Nanobody variants against a eukaryotic hemerythrin-like domain-containing protein

Target, a hemerythrin-like domain-containing protein: MSTSPDTATTATTTSAPPCPEQEKSKTTPTSDDDKSGEDKAASLPPLSAAEFRQYNAMADHMDMFHNHFRSTWNLLWSACESGKRPAGMSLRAFINQGLQFVHHLEMHHGIEEAHIFPVLARRMPEFKAGKGNGAAELLRQHRQIHKGMDGLEEYLKDVQAGREEFNLARLRERMESWSDVLWTHLDQEVKTLGAENMRKYWTLEEMKRMPM

Starting nanobody, numbered sequentially along its chain: QVQLQESGGGLVQAGGSLRLSCAASGRVDSSYLMGWYRQAPGKEREFVATILSEEFKYYADSVKGRFTISRDNAKNTVYLQMNSLKPEDTAVYYCAADKISLFSIDFIGGNLAYWGQGTQVTVSS

Backbone model:
């Protein structure tokens, strides 16, 4: 497995078990579908800088979107931790930030599940759809996140409609229940799209035709 | 010239139904997201519905449960079945489209590349 020392695909706690060290000759992507992704990576030569950039393209783009979600989450969460909204932000604007976050994250996951993940799932078990525990972990995480988004959206809409008073302790409850799965997912998806994993399944020409 | 053509609008009594169609051609093919907006007199244009797949359809809260979006890729056409219509559904209904990609997150926000000319729906009380 070729490791990139400072890449966006830095190993996280959600990664697969440890890989053997290796990596010697020039890049030759393998298409052997009967090997696990880790075993294939361990036997492959190091990627050149140019090859790495091409294989890492989806991870780089995905991480850019994920950083927007982290930023908005942190805006909401920091209010919960400090006990007050950001200086200069009205309650109306704060609620709208939360609703916008939910709607954008929902659409992002919808595009992934409808148009991105099915392409990847043709070869990558990490994106396999299914019911319950039969689905890949990334899709199971989407389901958990969707439940969390619905609960947050419900609260914010109730406040907006005057059916419920705004309360940062209540907001915290509606975020905290799915914080761990969200943050794990934002990291794990990018890592799974990392160059060293993608090269196990796709050629450089196939990477150029990926839906981005 | 025209990439999206709406049809199926008309006058209907409250509680009635209409089915809108939007035929796409030219650059707008099955690789595009498609959906519906509406604009009532004196109001801002608002999102109504979009379809990413038969398993993922997104609706504005005001129409959820009453409207159903569907798509026929063979005909390159998207439909909006509108049931239990109310006078507040009176508007010009626009079909809109943009390319499917990770960057298509602004569909709900209405910043889309292609728009139809619209079809009038009038719901009388």
């Amino acid at each position: 497995m070729s490791t990139s020392p400072d890449t966006a695909t830095t190993a996280t706690t959600t990664s697969a078990p440890p890989c053997p060290e290796q990596e010697k000759s020039k890049t030759t992507p393998t298409s052997d579908d009967d090997k696990s992704g880790e075993d294939k990576a361990a036997s492959l030569p190091p990627l050149s800088a140019a090859e790495f950039r091409q294989y890492n393209a989806m991870a780089d783009h995905m991480d850019m979107f994920h950083n927007h979600f982290r930023s908005t989450w942190n805006l909401l969460w920091s209010a919960c931790e400090s006990g007050k909204r950001p200086a200069g932000m009205s309650l109306r604007a704060f609620i709208n930030q939360g609703l916008q976050f939910v709607h954008h994250l929902e659409m992002h996951h919808g595009i992934e599940e409808a148009h991105i993940f099915p392409v990847l799932a043709r070869r990558m078990p990490e994106f396999k759809a299914g019911k319950g525990n039969g689905a890949a972990e990334l899709l199971r995480q989407h389901r958990q996140i969707h439940k969390g988004m619905d609960g947050l959206e419900e609260y914010l809409k109730d406040v907006q409609a005057g059916r419920e008073e705004f309360n940062l302790a209540r907001l915290r409850e509606r975020m905290e229940s799915w914080s761990d799965v969200l943050w794990t997912h934002l990291d794990q998806e990018v890592k799974t799209l990392g160059a060293e994993n993608m090269r196990k399944y796709w050629t450089l020409e196939e990477m150029k035709r990926m839906p981005m | 010239q025209v990439q999206l053509q709406e049809s199926g609008g008309g006058l209907v009594q409250a509680g009635g139904s209409l089915r809108l169609s939007c035929a796409a051609s030219g650059r707008v093919d099955s690789s595009y997201l498609m959906g519906w907006y509406r604009q009532a007199p004196g109001k801002e244009r608002e999102f109504v519905a979009t379809i990413l797949s038969e398993e993922f359809k997104y609706y504005a809260d005001s129409v959820k449960g009453r409207f159903t979006i569907s798509r026929d890729n063979a005909k390159n056409t998207v439909y909006l079945q509108m049931n239990s219509l109310k006078p507040e559904d009176t508007a010009v209904y626009y079909c809109a489209a943009d390319k499917i990609s990770l960057f298509s997150i602004d569909f709900i926000g209405g910043n889309l590349a292609y728009w139809g000319q619209g079809t009038q729906v009038t719901v009388s009380s």

All structures and binding outcomes described here were computed predictions rather than measurements.

The first design changed Phe56 to Tyr in the binder's CDR2 and was predicted to stabilize the complex. Phenylalanine had rested against target Gly110. Tyrosine kept that contact, reached target Glu113 and Ala114, and formed a hydrogen bond to Glu113, while binder Ile105 gained contact with target His108. The added hydroxyl probably helped by giving the glutamate a partner without sacrificing the ring. This design became the running best.

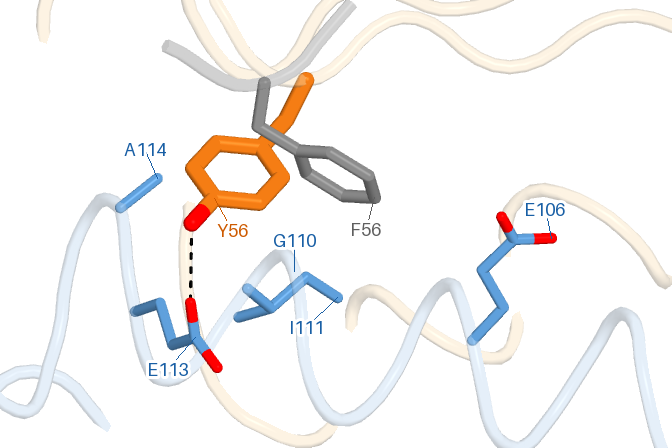
Phe56 to Tyr near target Gly110, Glu113 and Ala114, with the old side chain gray, the new one orange and target residues blue. The close-ups each come from a single predicted structure, whose polar contacts are dashed; only those that persist from model to model count as bonds in the text.

Changing binder Phe103 to Arg, in CDR3, weakened predicted binding. The ring had lain against target His61, Met64 and Phe65, whereas arginine made only a hydrogen bond between its backbone and that of target Met212. A charged side chain seemed ill suited to this largely nonpolar patch, and the edit was dropped.

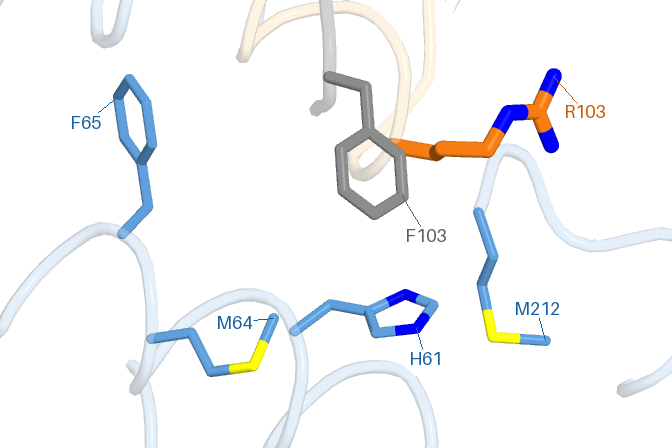
Phe103 to Arg, with target His61, Met64, Phe65 and Met212.

With binder Phe103 changed to Leu, predicted binding was about the same as for the running best. Leucine stayed against target Phe65 but gave up His61 and Met64, suggesting that nonpolar contact with Phe65 supplied much of what this position needed. The binder kept Phe103.

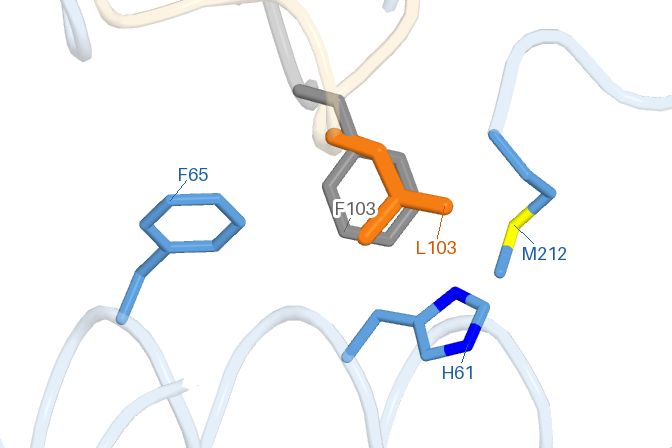
Phe103 to Leu near target His61, Phe65 and Met212, with the old binder laid onto the new pose.

The edit of Phe107 to Val, also in CDR3, was predicted to stabilize the complex. Both side chains touched target Met107, so the contact changes lay elsewhere. Binder Asp106 gained a hydrogen bond to target His104 and binder Ile108 met target His103, although binder Ser101 left target Met212. The smaller residue may have let its loop neighbors settle against the target helix. Val107 joined Tyr56 in the running best.

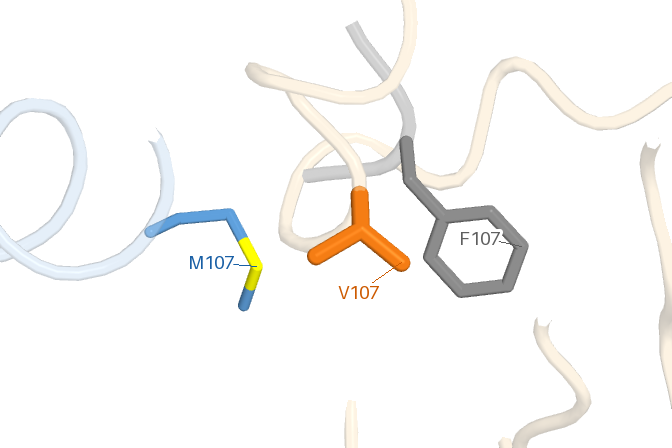
Phe107 to Val beside target Met107.

Predicted binding became far weaker when binder Tyr58, in CDR2, was changed to Arg. Tyrosine had lain against target Glu106 and Met107. The arginine design could not be placed reliably on the target, so its contacts offered no explanation, but any attraction to the glutamate apparently failed to make up for the missing ring. Tyr58 stayed.

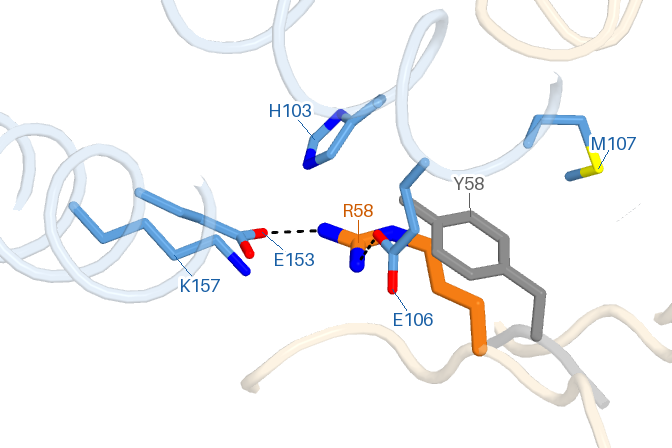
Tyr58 to Arg, with target His103, Glu106, Met107, Glu153 and Lys157.

Changing binder Tyr58 to Thr was predicted to destabilize the complex greatly, and the binder's placement was again uncertain. Threonine has a hydroxyl but is much shorter than tyrosine, and it probably could not span target Glu106 and Met107. The running best was unchanged.

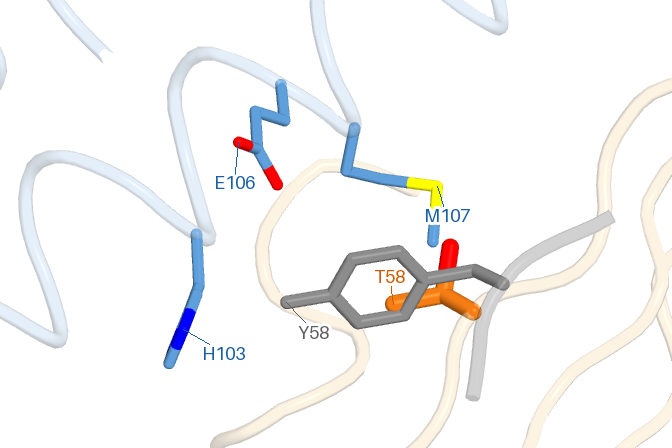
Tyr58 to Thr, with target His103, Glu106 and Met107.

The next design changed Leu52 to Phe in CDR2, and its predicted binding was weaker. Leucine had fitted against target Met107, Gly110 and Ile111, with a backbone hydrogen bond to His115; phenylalanine retained only Met107 and Ile111. Binder Asp106 also lost its bond to target His104. A new salt bridge from binder Lys64 to target Glu153 and contact between binder Ile108 and target Met107 did not compensate. The rigid ring may have fitted this site poorly, and Leu52 was retained.

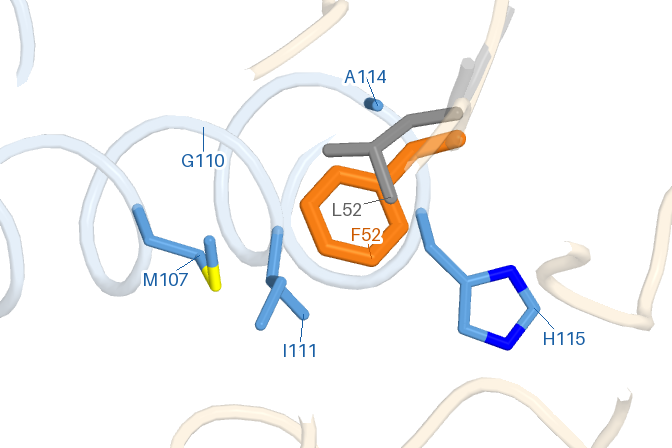
Leu52 to Phe among target Met107, Gly110, Ile111, Ala114 and His115.

Editing Ile100 to Val in CDR3 left predicted binding essentially unchanged. The shorter side chain kept target His115 but no longer reached Ile111. Binder Thr50 gained contact with target Met107, while binder Leu102 lost its contact with target Phe65 and its backbone bond to Met212, and binder Asp106 lost its bond to target His104. The contacts did not explain why these losses cost so little. Ile100 remained.

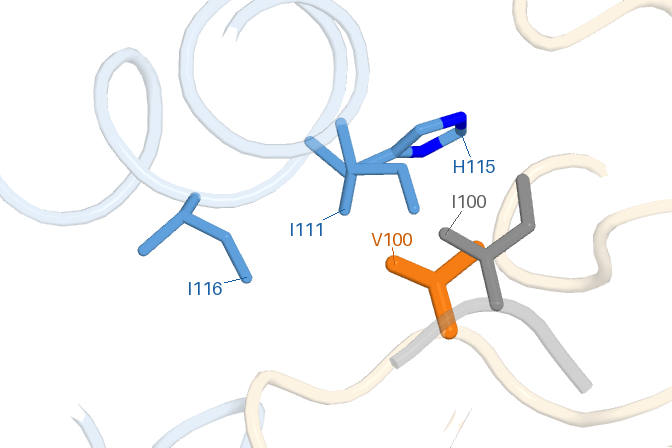
Ile100 to Val, with target Ile111, His115 and Ile116.

The binder edit of Val107 to Leu was predicted to destabilize the complex. Valine had touched target Met107, but leucine found no lasting contact with the target. Since both are nonpolar, shape was the likely cause: valine is compact and branches next to the backbone, whereas leucine carries its bulk farther out. Valine was kept.

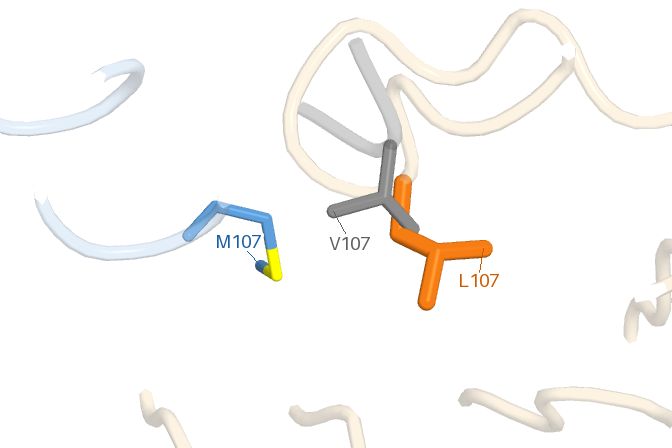
Val107 to Leu beside target Met107.

When binder Ile108, in CDR3, was changed to Arg, predicted binding was far stronger. Both residues lay against target His103. Elsewhere, binder Ile100 gained a backbone hydrogen bond to target His115, and binder Ile105 reached target Met107. Arginine can lie along a histidine ring while exposing its charge to water, which may have suited this site, though the contacts did not fully account for so large a gain. Arg108 was carried forward in the running best.

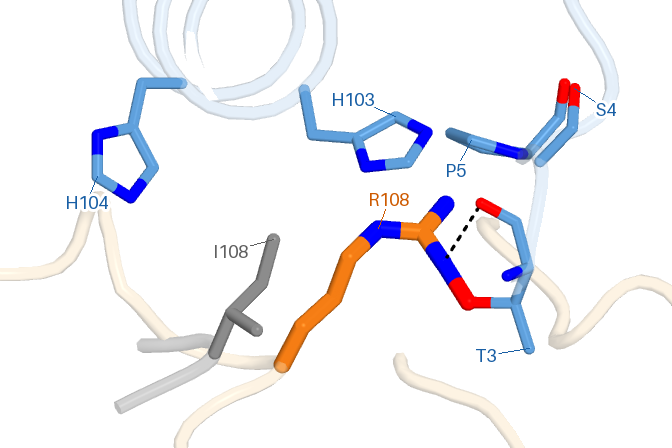
Ile108 to Arg, with target Thr3, Ser4, Pro5, His103 and His104.

Binder Phe103 to Leu, now made in this new running best, had little effect on predicted binding. Leucine held target Phe65 and lost Met64. Binder Leu102 picked up target His61, while binder Ile105 left target Met107. As before, a smaller nonpolar residue seemed adequate, but the edit was not adopted.

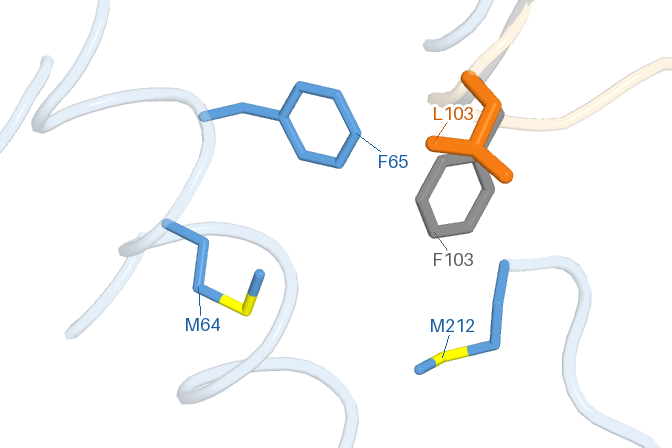
Phe103 to Leu, with target Met64, Phe65 and Met212.

Predicted binding was about the same after Lys57 was changed to Arg in CDR2. Neither side chain made a persistent contact with the target, and the positive charge was preserved, so the interface probably had little to respond to. The running best kept Lys57.

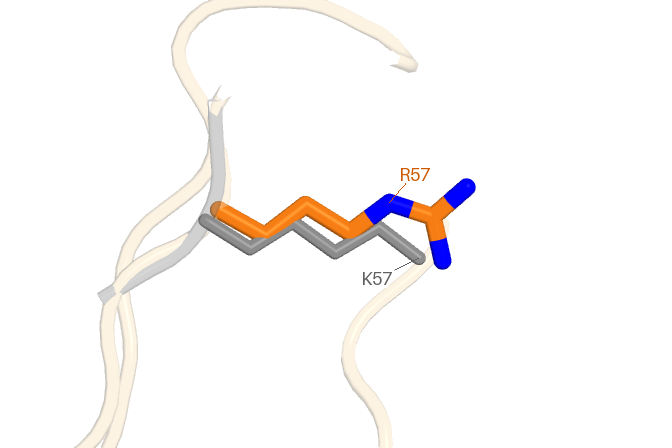
Lys57 to Arg, with no target residue close enough to be drawn.

Changing binder Val107 to Trp weakened predicted binding. Tryptophan still touched target Met107, but binder Ile105 lost target His108 and binder Asp106 lost its hydrogen bond to target His104. In exchange, binder Ser101 bonded to the backbone of target Met212, and binder Leu102 met target His108 and Ile111. The large ring appeared to rearrange the loop at a net cost, consistent with valine outranking phenylalanine and leucine. The edit was discarded.

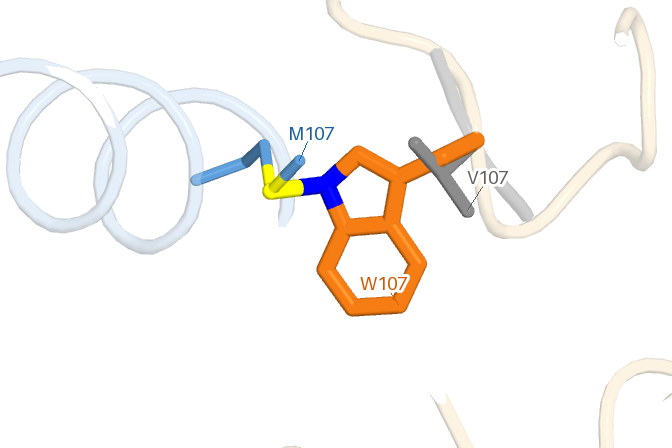
Val107 to Trp beside target Met107.

The design with binder Tyr56 changed to Trp had weaker predicted binding. Tryptophan covered target His109, Gly110 and Glu113, but lacked tyrosine's contact with Ala114 and its hydrogen bond to Glu113. Binder Leu52 also lost target Ala114, and binder Ile100 lost its backbone bond to target His115. Together with the phenylalanine result, this suggested that a well-placed hydroxyl mattered more than ring size. Tyr56 was retained.

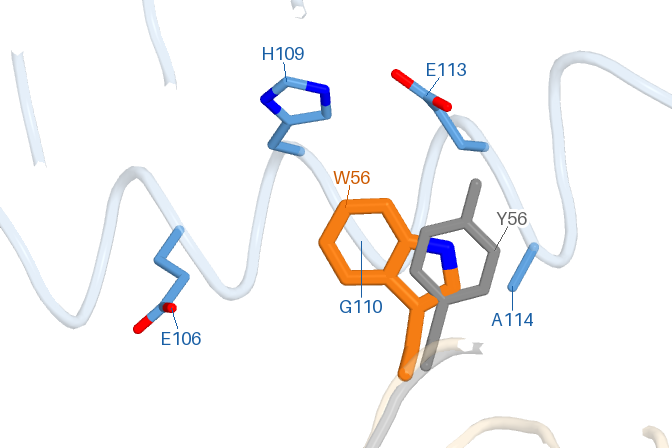
Tyr56 to Trp among target Glu106, His109, Gly110, Glu113 and Ala114.

Editing Ser104 to Asp in CDR3 was predicted to destabilize the complex. Serine had only grazed target Met107 and Ile111, and aspartate merely brushed target Phe65. Binder Leu52 gained a backbone bond to target His115 as binder Ile100 lost its own, and binder Leu102 reached target His108 and Ile111. However, binder Leu52 and Phe103 parted from target Ala114 and Met64, respectively. A charge near nonpolar surface may have unsettled the loop, and Ser104 stayed.

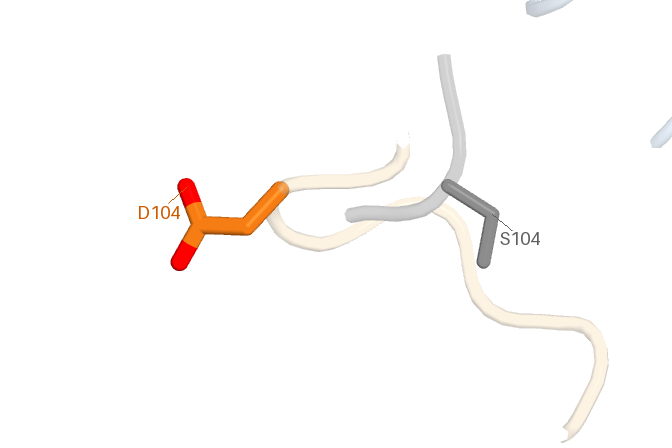
Ser104 to Asp, with the old binder laid onto the new pose and no target residue near enough to be drawn.

With binder Tyr58 changed to Leu, predicted binding was far weaker. Leucine touched target Glu106 but not Met107. Binder Tyr56 and Ile100 lost their hydrogen bonds to target Glu113 and His115, and binder Asp61 no longer rested against target Lys157. A salt bridge from binder Arg108 to target Glu106 and a backbone bond from binder Leu52 to target His115 did not offset this. Nonpolar character alone seemed insufficient, and the edit was dropped.

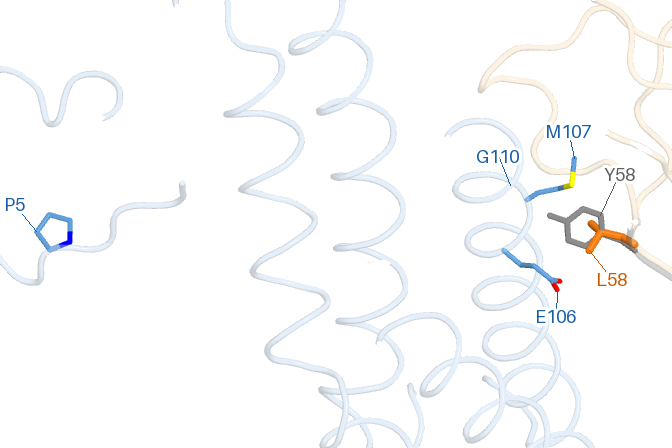
Tyr58 to Leu, with target Pro5, Glu106, Met107 and Gly110.

Binder Tyr58 to His was predicted to destabilize the complex severely. Histidine likewise kept target Glu106 and lost Met107, while binder Leu52 left target Ala114 and binder Ile100 lost its backbone bond to target His115. The smaller, more polar ring apparently could not cover the same surface as tyrosine, so Tyr58 remained.

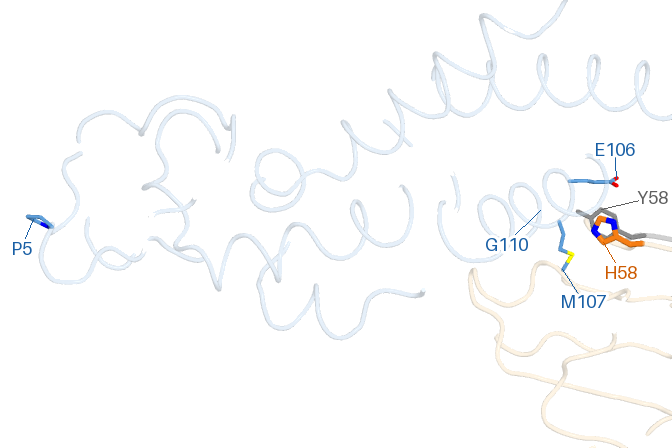
Tyr58 to His, with target Pro5, Glu106, Met107 and Gly110.

The best design overall combined Phe56 to Tyr, Phe107 to Val and Ile108 to Arg. Its predicted binding was far stronger than that of the starting nanobody, and its interface was modelled with confidence.

Final sequence: QVQLQESGGGLVQAGGSLRLSCAASGRVDSSYLMGWYRQAPGKEREFVATILSEEYKYYADSVKGRFTISRDNAKNTVYLQMNSLKPEDTAVYYCAADKISLFSIDVRGGNLAYWGQGTQVTVSS

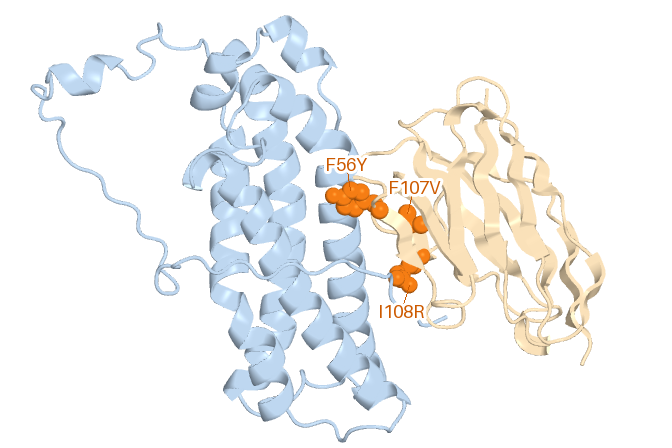
The whole final complex, with the target pale blue, the binder pale orange and the side chains that differ from the start shown as orange spheres.

Taken together, the predictions favored a binder that covered the target's helical stretch from His103 to Ile116 with both CDR2 and CDR3. In CDR2, they favored leucine at 52 against target Met107, Gly110, Ile111 and Ala114, tyrosine at 56 bonded to target Glu113, and tyrosine at 58 across target Glu106 and Met107. Position 58 was the least tolerant of those tested. Framework Asp61, which was never varied, added a salt bridge to target Lys157.

In CDR3, the predictions favored compact valine at 107 against target Met107 and arginine at 108 against target His103, with binder Ile105 and Asp106 engaging target His104 nearby. Binder Leu102 and Phe103 covered the nonpolar patch around target Phe65, where leucine served about as well at 103. Either isoleucine or valine suited binder position 100, beside target His115. The binder edits to avoid were replacing Tyr58, enlarging Leu52, Tyr56 or Val107, and introducing charge through arginine at 103 or aspartate at 104.